Tuning an antibody Fv against a GreA/GreB elongation factor

The target is a GreA/GreB family elongation factor from Pseudomonadota, possibly a single domain of it: ASAVYFGAWFSVEDEDGSTHDYRIVGADETDAARGWISIDAPFARAALKRRVDDDFEVQTPQGLRRCVITRIEYSEPARAR

The starting antibody Fv is: VH: EVQLQQSGAELVKPGASVKLSCTASGFTSTTYYIHWVKQRPEQGLEWIGRIFPRSGTTKYDPKFQGKATITADTSSNTAYLQLSSLTSEDTAVYYCARGFALNYWGQGTTLTVSS VL: DIVLTQSQKFMSTSVGDRVSVTCKASQNVKGFLAWYQQKPGQSPKALIYSASKRYSGVPDRFTGSGSGTDFTLTISNVQSEDLAEYFCQQQHDEPYTFGGGTKLEIK

The two are predicted to dock like this:
Amino acid sequence: ASAVYFGAWFSVEDEDGSTHDYRIVGADETDAARGWISIDAPFARAALKRRVDDDFEVQTPQGLRRCVITRIEYSEPARAR
Amino acid sequence: EVQLQQSGAELVKPGASVKLSCTASGFTSTTYYIHWVKQRPEQGLEWIGRIFPRSGTTKYDPKFQGKATITADTSSNTAYLQLSSLTSEDTAVYYCARGFALNYWGQGTTLTVSS
Amino acid sequence: DIVLTQSQKFMSTSVGDRVSVTCKASQNVKGFLAWYQQKPGQSPKALIYSASKRYSGVPDRFTGSGSGTDFTLTISNVQSEDLAEYFCQQQHDEPYTFGGGTKLEIK
């Protein structure tokens, strides 16, 4: 609710002002096109326990990425059809 | 397209207070940071602070604590910078800027503090 | 506070030249350095973020490089409209701080 944990839907703003939406799921439920990322992925690990207005860094193959969390929600898992 | 429109120039006397405004348009929400920056010819650009309008959460450069107060009104997509106990050192152009990395800048507001 | 030093306050160049504006940070800012262009009478315009990433709409003749403490903005094939002051800014630690600026004159 107040922080990013397993099952969170959260949004970030990158340094260029673009926004991206994610959902933290189990490793067998990932879907890159929807932004559903494994709890074990480096990006998800960097976001864990962060709150709205927290920033974080993560090293990616394209270089260092810095984001700020702008929204966190929890709801019935959308991954269940 | 995104745009930040700032309030008009101000001429005020020492000791007074002033409230400058910055209205955003072309953005989908108020989830982005709004920053305030002071510019003087010989002292350059100084970051005053920022606000996250949805939550009202602010951060300030300690040098501006007590001088500057940043607020926002999400219903009007407007951020404000209030400056108190004005002195000649407050004479400057004040900019608002939007985004985590100050991507978009308003046109600036000239404040002149003069007897 | 992290101090950013732009050692050249003024630079003069000609259309078609290549010019480099430098920025040195007093502490490691990793890659969190931005470059801004301010034309006379105008507000700053964002050019580069993350040391080397160009904002959409910024001509590719503007190139950012560097990391840690030493950063460079290079303008290739300089154009007359590049007459401006250029500022670096670190976004690693608050309070964010700006370099003192480099004024580019075009002859």
């Amino acid at each position: 609710a107040s922080a990013v944990y397993f099952g969170a839907w959260f949004s970030v703003e990158d340094e260029d002002g673009s926004t991206h939406d994610y959902r933290i799921v189990g490793a067998d439920e990932t879907d890159a096109a929807r932004g559903w990322i494994s709890i074990d992925a480096p990006f998800a690990r960097a976001a864990l326990k962060r709150r709205v207005d927290d920033d974080f860094e993560v090293q990616t193959p394209q270089g260092l990425r810095r984001c700020v969390i702008t929204r966190i929600e929890y709801s019935e898992p959308a991954r269940a059809r | 397209e995104v745009q930040l429109q700032q309030s008009g120039a101000e001429l005020v006397k020492p000791g007074a207070s002033v409230k400058l405004s910055c209205t955003a348009s072309g953005f989908t929400s108020t989830t982005y940071y709004i920053h305030w920056v002071k510019q003087r010819p010989e002292q350059g650009l100084e970051w005053i602070g920022r606000i996250f309008p949805r939550s009202g959460t602010t951060k300030y450069d300690p040098k501006f604590q007590g001088k500057a107060t940043i607020t926002a009104d999400t219903s009007s997509n407007t951020a404000y910078l209030q400056l108190s106990s004005l002195t000649s050192e407050d004479t400057a152009v004040y900019y608002c800027a939007r985004g985590f990395a100050l991507n978009y800048w308003g046109q600036g507001t000239t404040l002149t503090v003069s007897s | 506070d992290i101090v950013l030093t732009q050692s050249q306050k003024f630079m003069s160049t000609s259309v078609g030249d290549r010019v480099s504006v430098t920025c040195k940070a007093s502490q490691n800012v990793k890659g969190f350095l931005a470059w801004y262009q301010q034309k006379p009478g105008q507000s700053p315009k964002a050019l580069i973020y993350s040391a080397s990433k160009r904002y959409s709409g910024v001509p590719d003749r503007f190139t950012g490089s560097g990391s840690g403490t030493d950063f460079t903005l290079t303008i290739s094939n300089v154009q007359s409209e590049d007459l401006a002051e250029y500022f670096c800014q670190q976004q690693h630690d608050e309070p964010y701080t700006f370099g003192g600026g480099t004024k580019l004159e075009i002859k």

The site is a largely acidic patch of strands and loops. The heavy chain meets target E13, T19, V52, D53, D55, V68 and T70, the light chain meets E57 and L64, and they share E15, D16 and R66. Numbering is sequential along each chain, not an antibody scheme. All structures and outcomes here are computed, and none comes from an assay. Each variant is built on and compared with the incumbent, the best design so far.

1. Heavy-chain T to N at position 31 (CDR-H1) and F to Y at position 100 (CDR-H3) are together favored by the calculation. Y100 keeps the backbone hydrogen bond to target E13 and the packing against E13, E15, D55, R66 and V68. It adds contact with C67 and hydrogen bonds to D55 and R66, while N31 only grazes E13 and T70, as threonine did. A hydroxyl among charged neighbors is the likelier explanation, though neither mutation is isolated. Both enter the incumbent.

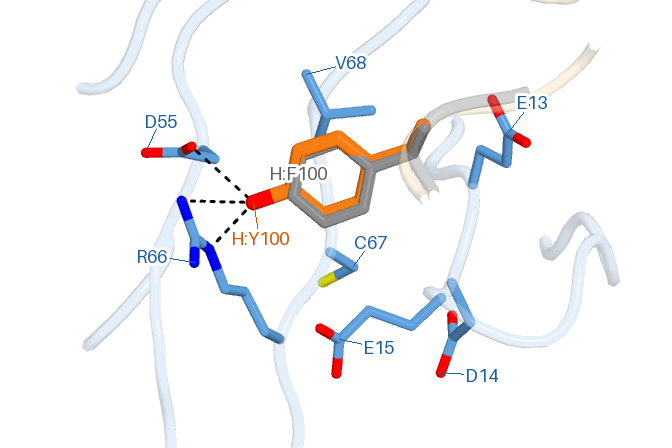
Heavy-chain F to Y at position 100, with the old side chain gray, the new one orange and target residues, including E13, D55 and R66, blue. The close-ups each come from a single predicted structure, whose polar contacts are dashed; the description keeps to bonds found in a majority of the models.

2. With heavy-chain S to R at position 29 and Y to F at position 33, both in CDR-H1, predicted affinity falls. Serine had no stable contact, whereas R29 hydrogen-bonds to target T19 and pairs with D21, though near the like-charged R81. F33 still touches V68 but loses the hydrogen bond and packing with D53, and heavy-chain Y32 loses its contacts too. These losses may outweigh the new salt bridge.

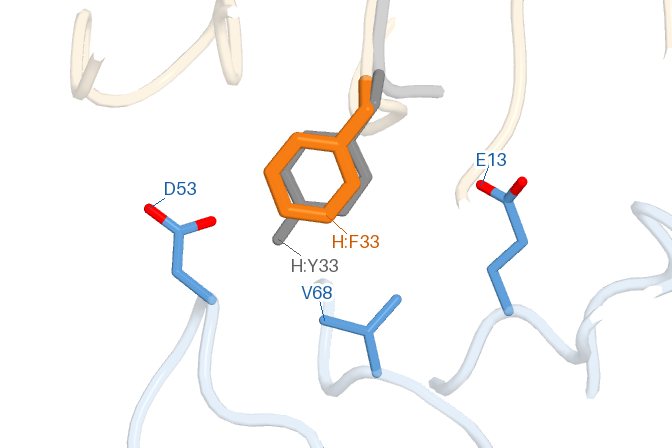
Heavy-chain Y to F at position 33, with target E13, D53 and V68.

3. Heavy-chain Y to F at position 33, on its own, is predicted to bind more weakly. The model cannot place this variant reliably, so its contacts are unknown. Since only the hydroxyl is removed, the tyrosine's hydrogen bond to target D53 probably matters.

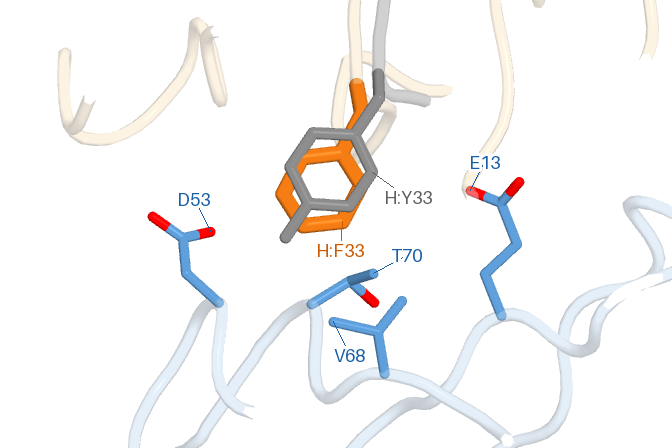
Heavy-chain Y to F at position 33, beside target D53, V68 and T70.

4. Predicted affinity is lower for heavy-chain T to S at position 57, in CDR-H2. Serine hydrogen-bonds to target D53, which threonine only brushed. Elsewhere, heavy-chain Y32 and N103 lose hydrogen bonds to the backbone of target G17 and D16, respectively. The local gain may be offset across the interface.

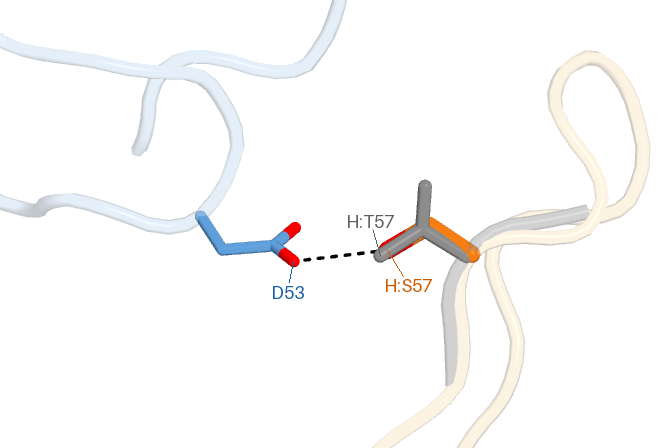
Heavy-chain T to S at position 57 near target D53, with the old binder overlaid on the new pose.

5. Light-chain Y to E at position 49, a framework site, is strongly disfavored by the calculation. The tyrosine lay against target E15 and D16, and the variant has no dependable pose. Replacing a broad ring with a carboxylate beside acidic residues plausibly both costs packing and adds repulsion.

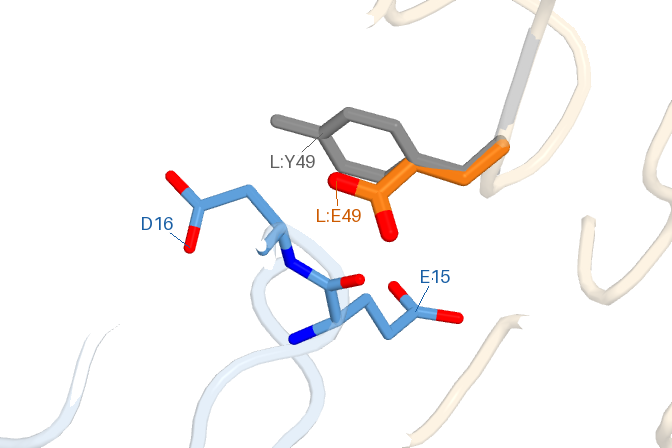
Light-chain Y to E at position 49 near target E15 and D16, with the variant overlaid on the earlier pose.

6. Heavy-chain R to Q at position 54 (CDR-H2), heavy-chain G to Y at position 99 (CDR-H3) and light-chain F to Y at position 32 (CDR-L1) make predicted affinity fall sharply. In the incumbent, R54 sits near target R71, G99 skims E13, and F32 rests on E57, L64 and R66. A ring replacing glycine could crowd the loop, but without a trustworthy pose or separate tests, no one mutation can be blamed.

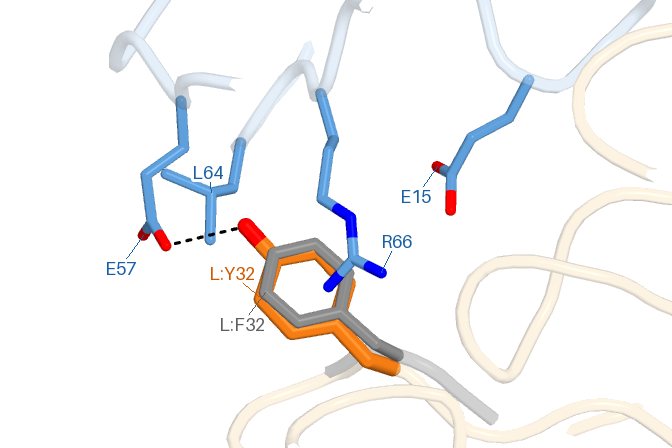
Light-chain F to Y at position 32, with target E15, E57, L64 and R66.

7. For heavy-chain Y to G at position 33, predicted affinity is far lower. No convincing pose emerges. Glycine can supply neither the hydrogen bond to target D53 nor the ring against V68, and it may also loosen the loop.

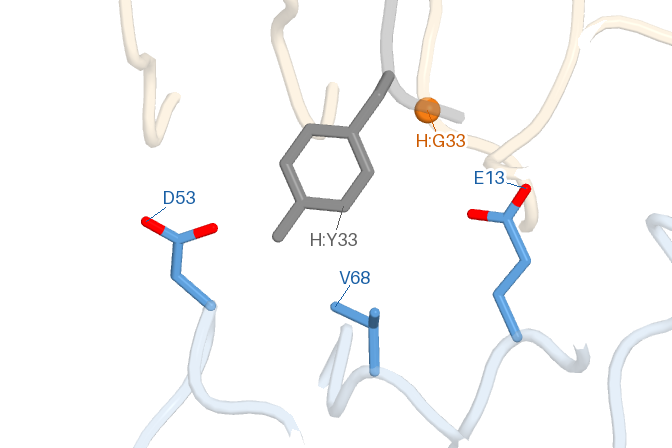
Heavy-chain Y to G at position 33, with target E13, D53 and V68.

8. The calculation disfavors light-chain F to W at position 32 combined with light-chain S to N at position 50 (CDR-L2). Tryptophan retains the old packing, reaches target E15 and hydrogen-bonds to E57. Asparagine touches E15 but loses the hydrogen bond that serine made to it. That bond may be worth more than the larger ring, though the pair leaves this unresolved.

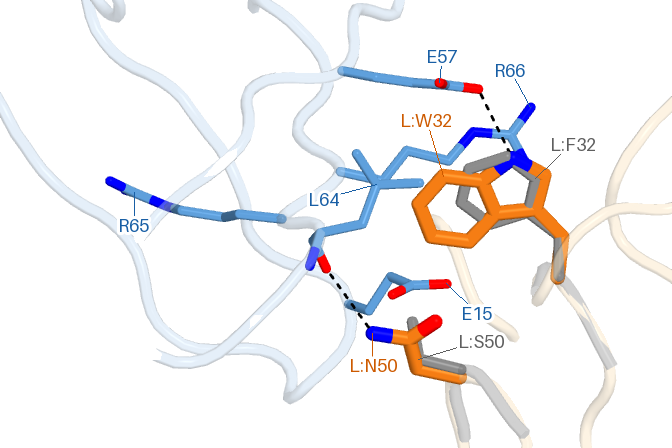
Light-chain F to W at position 32 and S to N at position 50, with target E15, E57 and R66.

9. Heavy-chain Y to V at position 33 is predicted to bind more weakly. Its placement is uncertain, but valine is short and cannot hydrogen-bond to target D53 through its side chain. Hydrophobicity alone seems a poor substitute for tyrosine here.

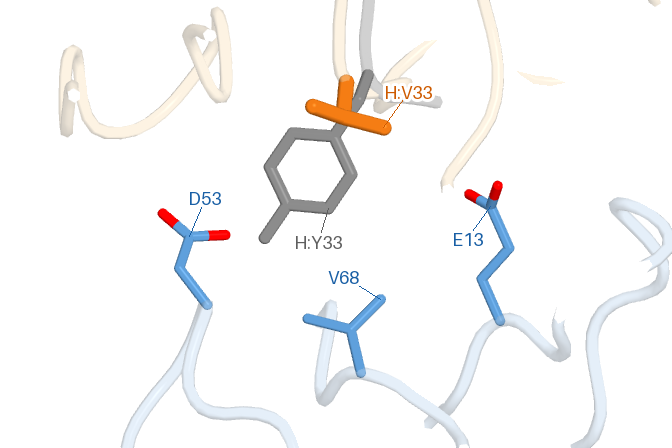
Heavy-chain Y to V at position 33, with target E13, D53 and V68.

10. Heavy-chain Y to F at position 33, R to V at position 54 and A to V at position 101 (CDR-H3) leave predicted affinity about unchanged. F33 lies against target D53 and V68 without the hydrogen bond, and V101 touches E15 as alanine did. V54 makes no lasting contact but removes a positive charge near target R71. That relief might compensate for the missing hydroxyl. The incumbent stays.

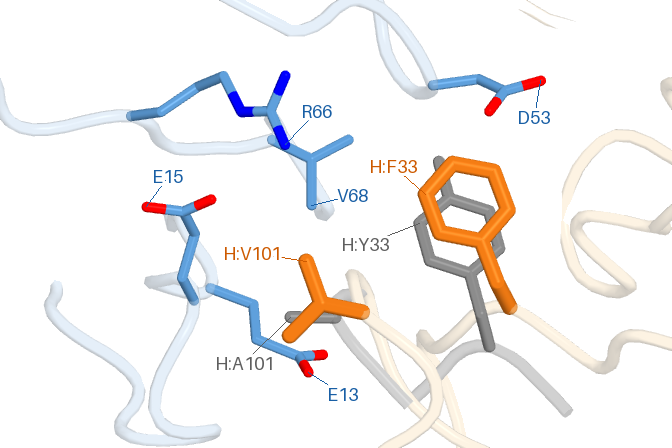
Heavy-chain Y to F at position 33 and A to V at position 101, with target E15, D53 and V68.

11. Predicted affinity rises with heavy-chain S to R at position 29, F to L at position 52 (CDR-H2) and T to S at position 57. R29 gains a salt bridge to target D21 and contact with T19 and R81. Leucine takes over the packing on T70, S57 hydrogen-bonds to D53, and heavy-chain R54 now pairs with target E73. S57 was disfavored alone and R29 in combination with F33, so context appears to matter, and credit belongs to the set. All three are carried forward.

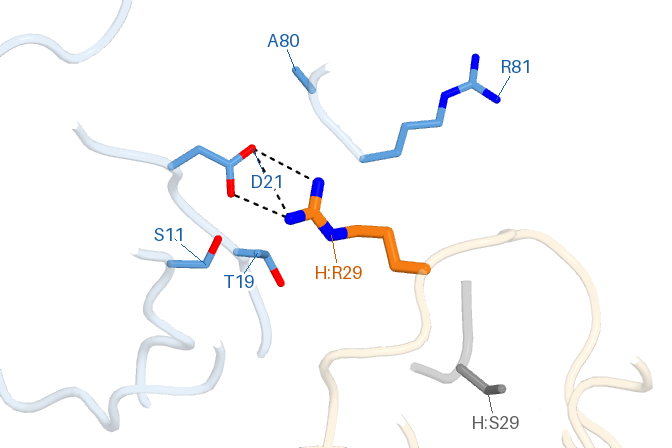
Heavy-chain S to R at position 29 near target T19, D21 and R81, with the old binder overlaid on the new pose.

12. On this incumbent, heavy-chain Y to F at position 33 is predicted to bind much more weakly. The pose is again unresolved. Having heavy-chain S57 available to bond with target D53 apparently does not make the tyrosine hydroxyl dispensable.

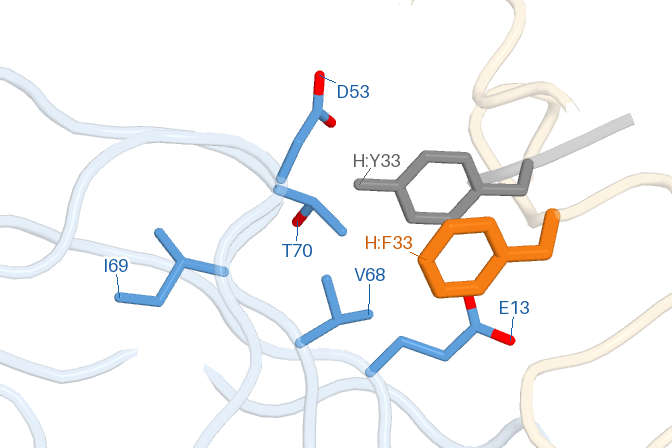
Heavy-chain Y to F at position 33, among target D53, V68 and T70.

13. With heavy-chain R to E at position 54, predicted affinity is higher. Arginine paired with target E73 but pressed against the positive R71, whereas glutamate gives up E73 and forms a salt bridge with R71. Heavy-chain N31 also gains contact with R71, and heavy-chain R50 pairs with target D53. This mutation is isolated, and turning repulsion into attraction is the likely reason for the gain. It joins the incumbent.

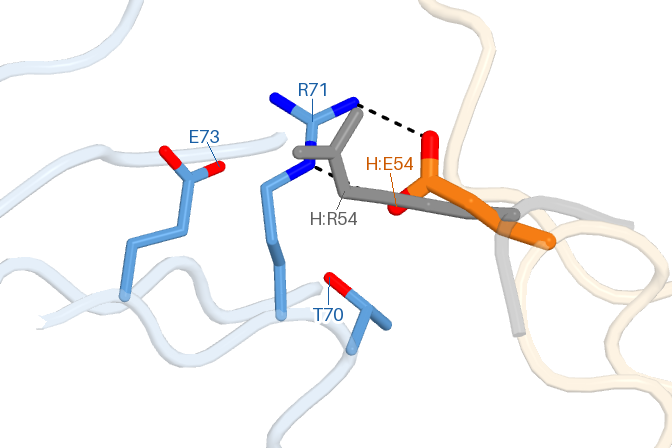
Heavy-chain R to E at position 54, with target T70, R71 and E73.

14. Heavy-chain L to Y at position 52 plus N to R at position 103 (CDR-H3) lowers predicted affinity steeply. Y52 keeps the packing on target T70, adds V52 and hydrogen-bonds to the T70 backbone, while heavy-chain Y33 shifts its packing from T70 to D53. R103 bonds to the backbone of target D16, where asparagine bonded to that of E15. These contacts do not explain so large a drop.

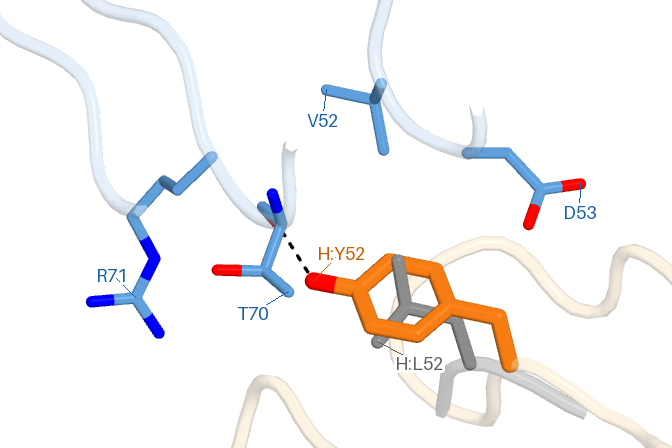
Heavy-chain L to Y at position 52, with target V52, D53 and T70.

15. Heavy-chain Y to E at position 100 together with light-chain Y to S at position 55 (CDR-L2) is disfavored by the calculation. E100 forms a salt bridge with target R66 and still touches E15 and V68, but loses E13, D55 and C67. S55 no longer reaches target D16. The ion pair apparently cannot make up for both missing rings, whose separate costs are unknown.

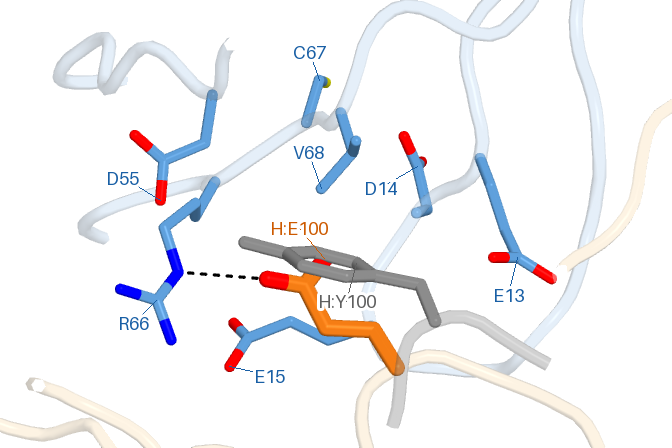
Heavy-chain Y to E at position 100, with target E13, E15, D55, R66 and V68.

The best design is variant 13, with a confidently modelled interface and much higher predicted affinity than the start. It carries heavy-chain R29, N31, L52, E54, S57 and Y100 and an unchanged light chain: VH: EVQLQQSGAELVKPGASVKLSCTASGFTRTNYYIHWVKQRPEQGLEWIGRILPESGSTKYDPKFQGKATITADTSSNTAYLQLSSLTSEDTAVYYCARGYALNYWGQGTTLTVSS VL: DIVLTQSQKFMSTSVGDRVSVTCKASQNVKGFLAWYQQKPGQSPKALIYSASKRYSGVPDRFTGSGSGTDFTLTISNVQSEDLAEYFCQQQHDEPYTFGGGTKLEIK

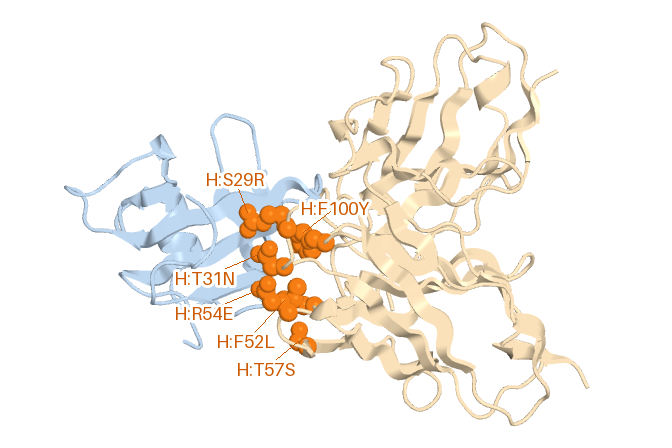
The whole final complex, with the target pale blue, the binder pale orange and side chains that differ from the start as orange spheres.

So what does this target want? The predictions favor tyrosines that both pack and hydrogen-bond: heavy-chain Y33 at target D53, V68 and T70, and heavy-chain Y100 among E13, E15, D55 and R66. Y33 has the firmer evidence, since every lone substitution lowers predicted affinity.

They also favor charge matched locally, even on an acidic surface. Heavy-chain E54 opposite target R71 is the clearest case, accompanied by heavy-chain R29 at D21, heavy-chain R50 at D53 and light-chain K30 at E57. Heavy-chain L52 against target T70 and S57 at D53 are supported only as a set with R29.

Around target E15 and D16, the favored design keeps neutral partners: the rings of light-chain Y49 and Y55, and hydrogen bonds from light-chain S50 and heavy-chain N103. Light-chain F32 covers target E57 and R66.

The calculations argue against glutamate at light-chain 49, removing the heavy-chain Y33 hydroxyl, and a positive charge facing target R71 from heavy-chain 54. They also caution against the bulkier combinations of variants 6, 8 and 14, since added size or contacts need not raise predicted affinity.